Student: Which surface does this minibinder cover on its target, a lysozyme from Cyanophyceae?

Target sequence: MGYGHTGTVKSGMKITEAQAEQRLKRELKKFEIAVENALKTSVNDNQFSALVSFTFNLGSDNLRRSTLLQLLNNGKTQQAADEFLKWNQAGRQVLKGLTFRRQAERALFLGEDWRPFRDDNG

Starting binder: QSRDRKTLFTIVYLVIDQIIQEKDISRKELAKMSFDKLMKDISKVVPDPEAFEEFEKMVRKFLKEQ

A model of the two together, with the target as the first chain:
Amino acid sequence: MGYGHTGTVKSGMKITEAQAEQRLKRELKKFEIAVENALKTSVNDNQFSALVSFTFNLGSDNLRRSTLLQLLNNGKTQQAADEFLKWNQAGRQVLKGLTFRRQAERALFLGEDWRPFRDDNG
Amino acid sequence: QSRDRKTLFTIVYLVIDQIIQEKDISRKELAKMSFDKLMKDISKVVPDPEAFEEFEKMVRKFLKEQ
């Protein structure tokens, strides 16, 4: 039986990169399903990815309550895209990073250039 | 299936970009940033604790492929 301040063993199982990707895909799937269940109209892959990114960040309750979803389900796609921009606060503080993330999600949703620092692997 | 991978990559990219924009740093500054410091900042914007470990692995993959 030993005692020590520095003898703490980090608990938890280390996972492989492949296991991590598969687990994240599984977590992502529940947000994809939440988006699919909320939609009453068809969306393209860009719109779907933007909505899943939004929902992953903000939660399915916020998606379901949003004017964004209401407008989209009523065919007002451009107005729905602008609704992304309103979701840029944490704890009543507008955050610069959230503002840019919402702008990128809106751009993706519209099929516009949404990645201002692209990979240059070509 | 390919939509799932596209969405996964999109989320990884947007989380990293959110941190870059919040801190107003360049790609060169990001490349010099220690992984532990980056992941500390990312932890503040990933809402699900179970997703954070998986997210860390995907960030490593993204940075290795750069």
């Amino acid at each position: 039986m030993g005692y020590g301040h520095t003898g703490t063993v980090k608990s938890g199982m280390k996972i492989t990169e492949a296991q991590a990707e598969q687990r994240l895909k599984r977590e992502l799937k529940k947000f994809e399903i939440a988006v699919e269940n909320a939609l009453k109209t068809s969306v393209n892959d860009n719109q779907f990815s933007a909505l899943v990114s939004f929902t992953f960040n903000l939660g399915s309750d916020n998606l379901r309550r949003s004017t964004l979803l209401q407008l989209l389900n009523n065919g007002k796609t451009q107005q729905a895209a602008d609704e992304f921009l309103k979701w840029n606060q944490a704890g009543r503080q507008v955050l610069k990073g959230l503002t840019f993330r919402r702008q990128a999600e809106r751009a993706l949703f519209l099929g516009e250039d949404w990645r201002p620092f692209r990979d240059d692997n070509g | 299936q390919s939509r799932d991978r596209k969405t996964l990559f999109t989320i990884v990219y947007l989380v990293i970009d959110q941190i870059i924009q919040e801190k107003d740093i360049s790609r060169k500054e990001l490349a010099k940033m220690s992984f532990d410091k980056l992941m500390k900042d990312i932890s503040k914007v990933v809402p699900d604790p179970e997703a954070f470990e998986e997210f860390e692995k995907m960030v490593r993959k993204f940075l290795k492929e750069q």

Tutor: A mostly helical one. Binder helix 1 runs past target S49, V52, S53 and F56 toward R101 and W114, while helix 4 lies against target A20, R23 and L24. All structures and binding effects here are model predictions, so experiments might show something different.

Student: What happens with I to K at position 11 and Q to A at 18?

Tutor: That mutant is predicted to bind far more weakly. Binder I11 rests against target S53 and F56, and Q18 hydrogen-bonds to target R101. With both changed, no reliable pose emerges. Burying a charge and losing a hydrogen bond could each contribute.

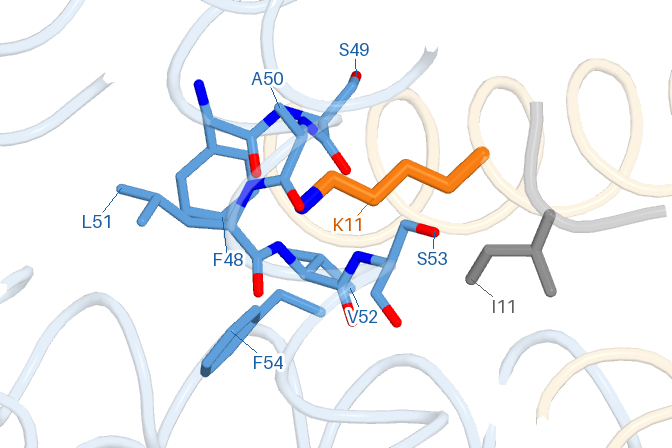
I to K at 11, laid onto the earlier pose near target V52 and S53, with the old side chain gray, the new one orange and target residues blue. Each close-up shows one of several predicted models, with close polar atoms joined by dashes; the description keeps to bonds found in a majority of the models.

Student: And D to L at 17, in helix 1?

Tutor: Predicted binding is much weaker. The aspartate lies against target F117, whereas leucine only grazes F100, and binder D48 loses its salt bridge to target K30. Nearby aromatic rings apparently do not guarantee a hydrophobic side chain a snug fit.

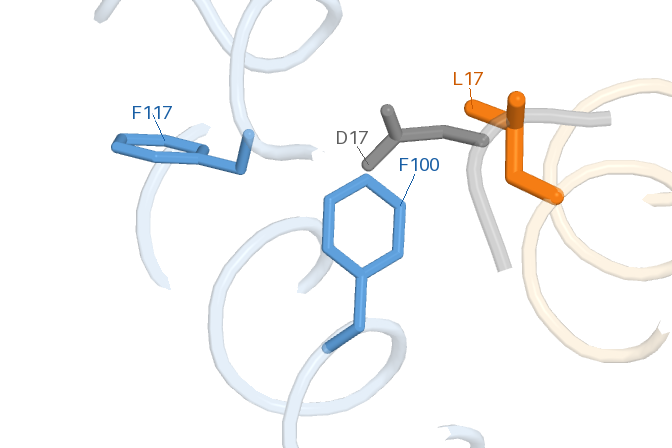
D to L at 17, with target F100 and F117.

Student: How about R to V at 27 with E to R at 54?

Tutor: The pair is predicted to bind more weakly than the current lead, still the starting design. In helix 2, position 27 trades target R118 for F117. In helix 4, the new arginine loses target A20 and sits near positively charged R23. Repulsion is plausible, though neither mutation appears alone.

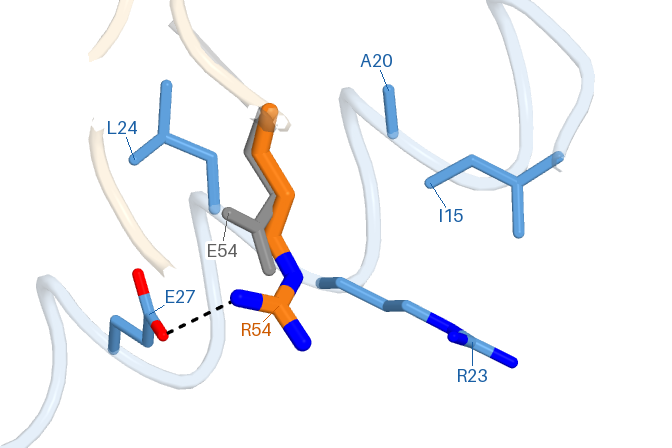
E to R at 54, with target A20, R23, L24 and E27.

Student: What does Q to E at 18 do?

Tutor: Predicted binding stays about the same, so Q18 remains. Glutamate turns the hydrogen bond with target R101 into a salt bridge and adds L98 to the contact with G97. The cost of stripping water from a charge may offset that gain.

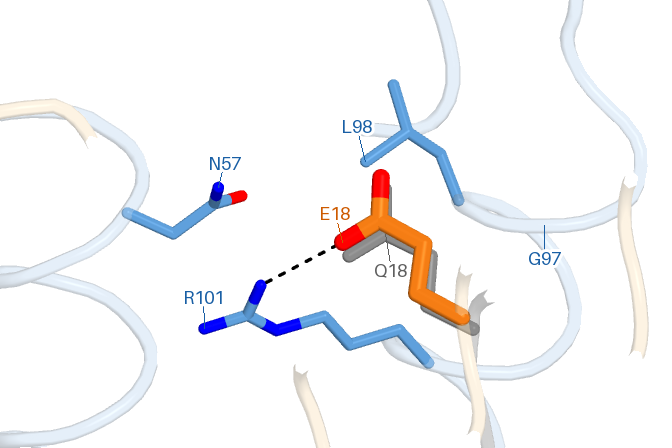
Q to E at 18, with target G97, L98 and R101.

Student: Suppose we combine K to R at 6 and F to W at 62.

Tutor: Expect weaker binding. Binder K6 hydrogen-bonds to target N46, but arginine finds no steady partner. Tryptophan reaches target F117, which phenylalanine does not, while binder Y13 and L14 lose target R115 and R101, respectively. The new contact seems too little compensation.

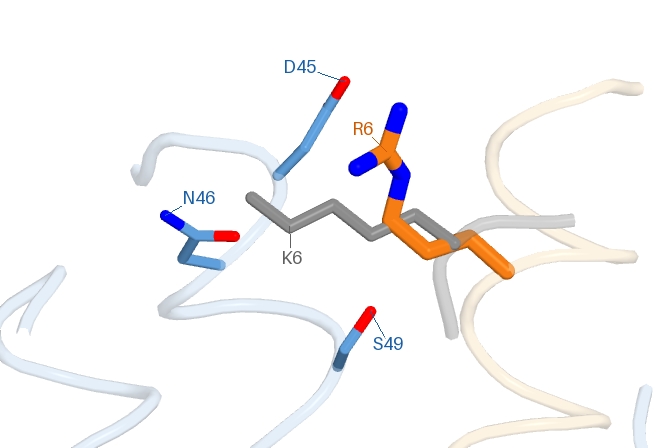
K to R at 6, with target D45, N46 and S49.

Student: What about P to H at 47, in the loop before helix 4?

Tutor: It is predicted to bind more weakly. Proline sits against target F56, whereas histidine merely brushes target H5, E27 and K30. The binder shifts, and its D48 loses the salt bridge to K30. Proline's rigid ring may help hold this loop against the target.

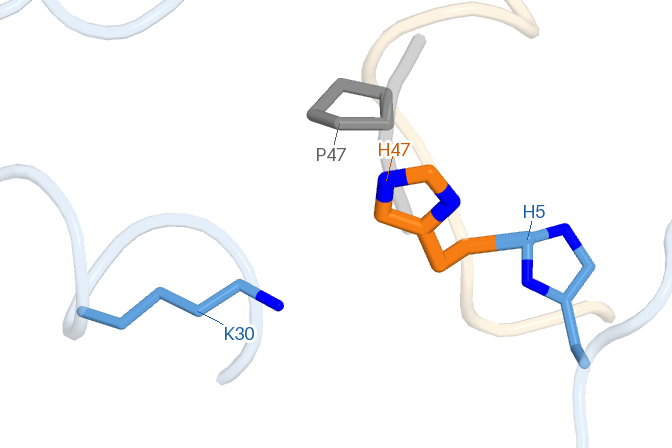
P to H at 47, with the old binder laid onto the new pose near target H5 and K30.

Student: And T to S at 7 together with I to V at 20?

Tutor: Binding is predicted to weaken sharply. Binder T7 contacts target L28, S49 and V52 and hydrogen-bonds to S49, while serine hardly reaches the surface. Threonine's methyl group may matter. Position 20 has no steady target contact either way, but valine could disturb the binder's own packing.

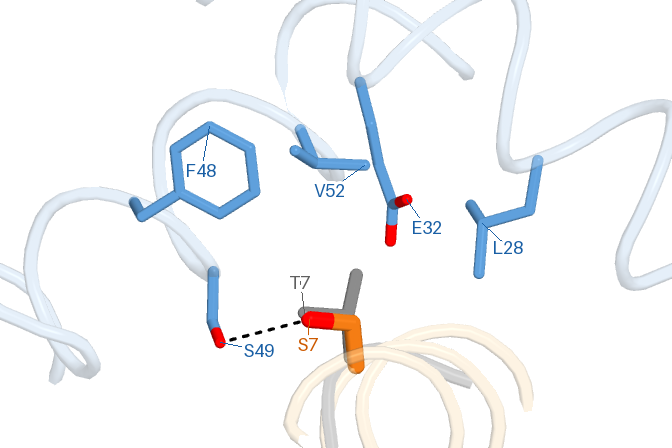
T to S at 7, with target L28, S49 and V52.

Student: How do L to E at 8 and D to E at 17 fare?

Tutor: Together they are predicted to bind more weakly. Binder L8 lies against target E21, L24 and K25, but glutamate contacts only L28, a poor partner for a charge. Position 17 keeps target F117, so I suspect position 8, without being able to separate them.

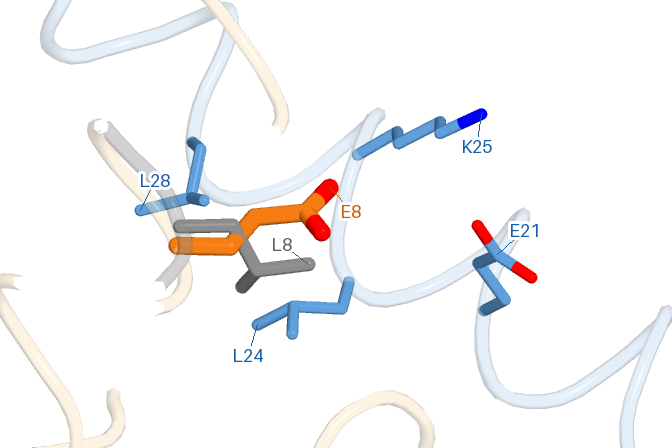
L to E at 8, with target E21, L24, K25 and L28.

Student: What comes of D to S at 4?

Tutor: There is no real change in predicted binding, and D4 stays. Serine replaces a like-charge encounter with target E32 by a hydrogen bond. Binder R3 gains a salt bridge to target D45, but binder D48 loses its own to K30, so the effects may cancel.

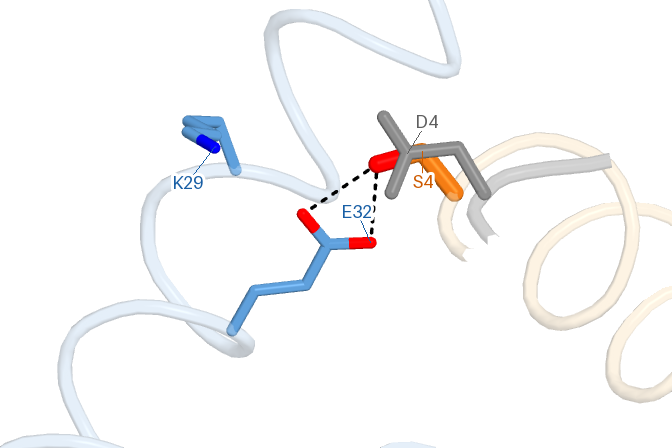
D to S at 4, with target K29 and E32.

Student: And V to A at 45, in helix 3?

Tutor: This mutant is predicted to bind more tightly and becomes the current lead. Valine only skims target N57, while alanine contacts target F31 in a shifted pose. Binder I42 forms a backbone hydrogen bond to N57, and S43 bonds to the backbone of target F56. The smaller side chain may let helix 3 settle closer.

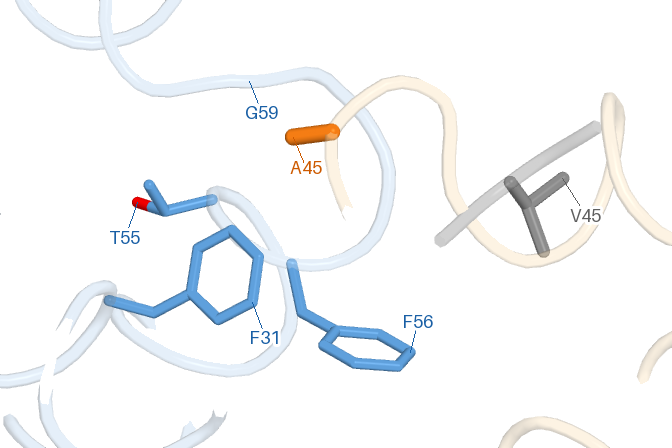
V to A at 45, with the old binder laid onto the new pose near target F31 and F56.

Student: With A45 in place, what about D to A at 4?

Tutor: The prediction is far weaker binding. Alanine removes the like charge near target E32 but scarcely contacts it or K25. The pose moves, and the hydrogen bonds from binder I42 and S43 disappear. Since serine is tolerated in the starting design, this position may need a polar group, though the backgrounds differ.

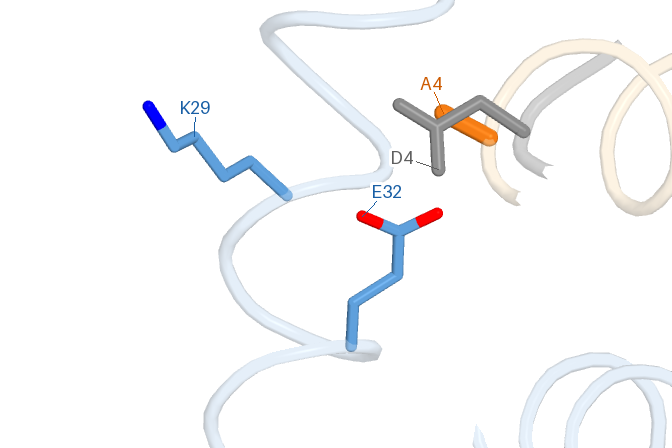
D to A at 4, with target K29 and E32.

Student: What if we change E to K at 22?

Tutor: It is predicted to bind much more weakly. Binder E22 hydrogen-bonds to the backbone of target K96 and G97, and with lysine there is no dependable pose. Lysine cannot accept hydrogen bonds from backbone amides, and it may also repel K96.

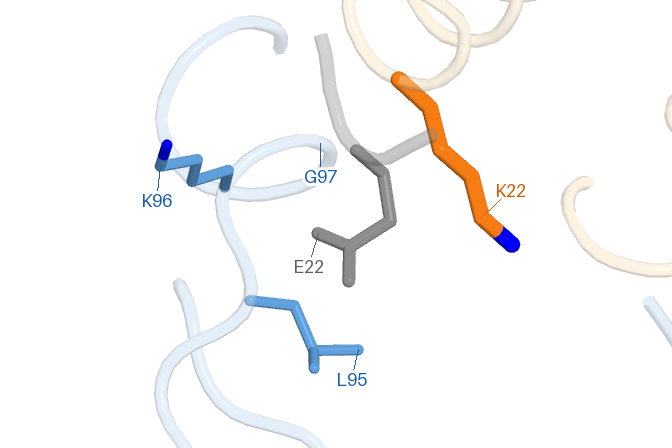
E to K at 22, with target L95, K96 and G97.

Student: And R to K at 27?

Tutor: Tighter binding is predicted, so K27 joins A45 in the current lead. Arginine has no steady target contact in this background, and lysine only grazes target F117 and D119, which explains little. The pose shifts again: binder D4 pairs with target K29, and L8 and F9 meet target E21, while the I42 and S43 bonds vanish.

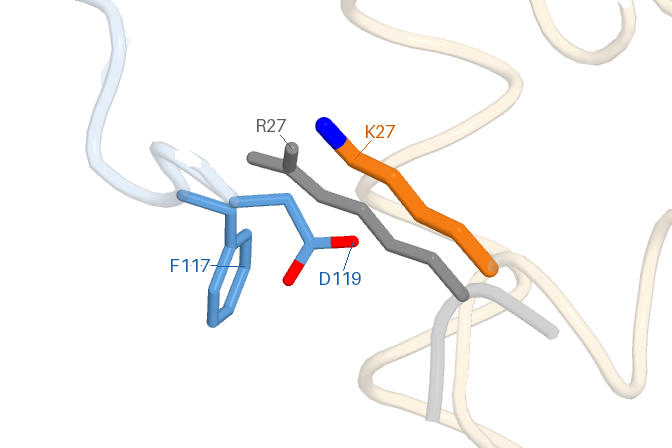
R to K at 27, with target F117 and D119.

Student: How about T to F at 10 with Q to K at 21?

Tutor: That combination is predicted to bind far more weakly. Binder T10 contacts only target W114, while phenylalanine also reaches S53, A104, E105 and L108. At 21, lysine keeps target F100 but loses F117. The salt bridge from binder D4 to target K29 also goes.

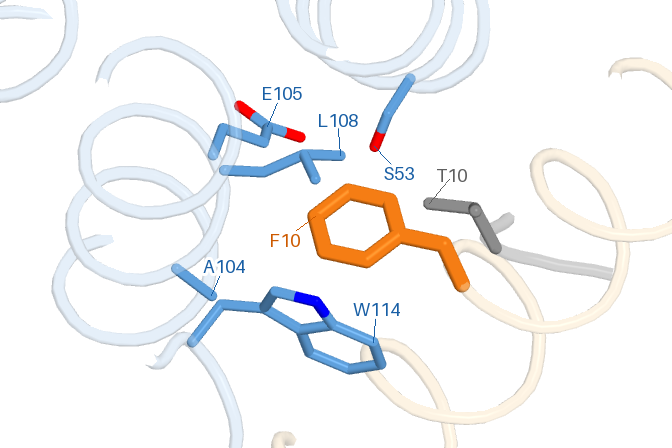
T to F at 10, with target S53, A104, E105, L108 and W114.

Student: And T to F at 10 with E to D at 54?

Tutor: This one is predicted to bind more tightly, and the current lead takes both mutations. Binder F10 again reaches beyond W114 to the same four target residues. The shorter D54 keeps glutamate's contacts with target A20, R23 and L24, including the R23 salt bridge. Filling that largely hydrophobic pocket plausibly helps, though F10 never appears alone. The contrast suggests that K21 hurts the previous mutant.

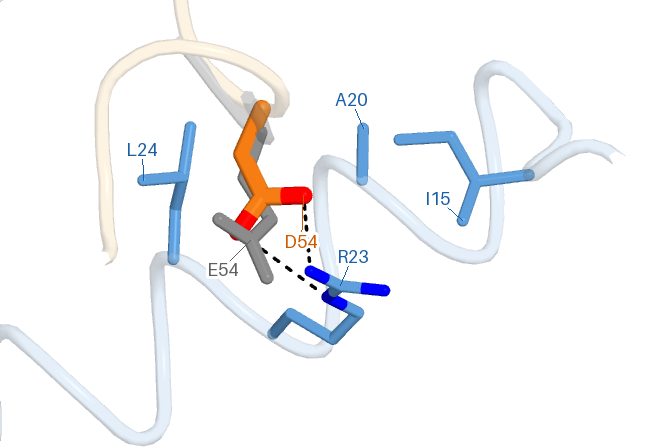
E to D at 54, with target A20, R23 and L24.

Student: What does T to I at 7 do?

Tutor: Predicted binding is essentially unchanged, so T7 stays. Isoleucine gives up the hydrogen bond to target S49, still contacts S49 and V52, and adds F48. Extra nonpolar contact may make up for the bond.

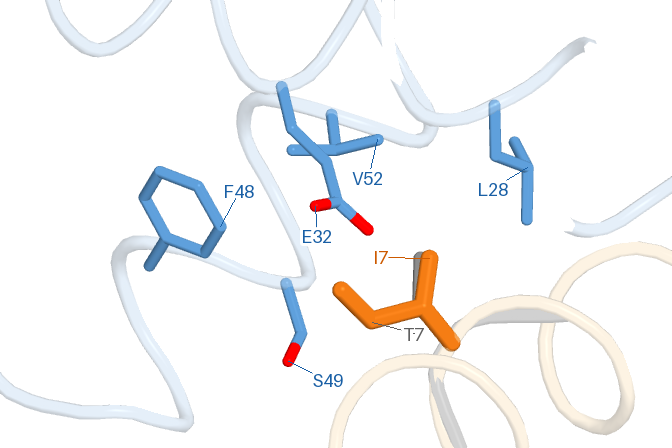
T to I at 7, with target F48, S49 and V52.

Student: Which design comes out best overall?

Tutor: The one carrying F10, K27, A45 and D54. It is predicted to bind far more tightly than the start, with a confidently modelled interface.

Its sequence is: QSRDRKTLFFIVYLVIDQIIQEKDISKKELAKMSFDKLMKDISKAVPDPEAFEDFEKMVRKFLKEQ

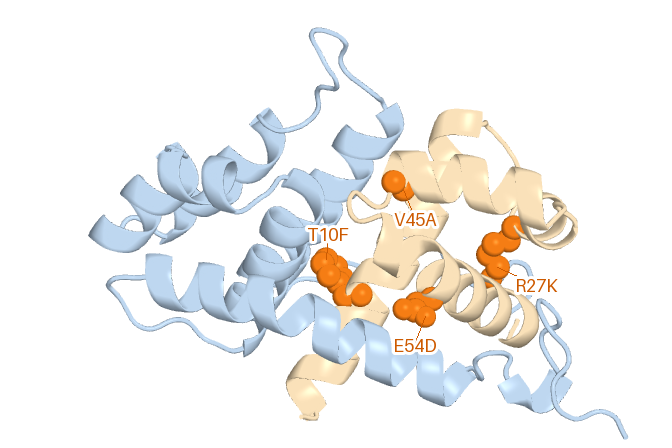
The final complex, with the target pale blue, the binder pale orange and the side chains that differ from the start as orange spheres.

Student: So what does this target want from a binder?

Tutor: The predictions favor a hydrophobic face on helix 1: binder L8 against target L24 and L28, I11 against F56, and F10 in the pocket by L108 and W114. Position 7 takes threonine or isoleucine beside target V52. Around that face, they favor glutamine or glutamate at 18 for target R101, glutamine at 21 by F100, glutamate at 22 by G97, and an acid at 54 for R23. They also prefer a small polar residue at 4, lysine at 27, alanine at 45 and proline at 47.

They disfavor alanine at 4, leucine at 17, lysine at 22 and histidine at 47. Charges at 8 or 11, serine at 7, lysine at 21 and arginine at 54 also look risky, although those appear only in paired mutations.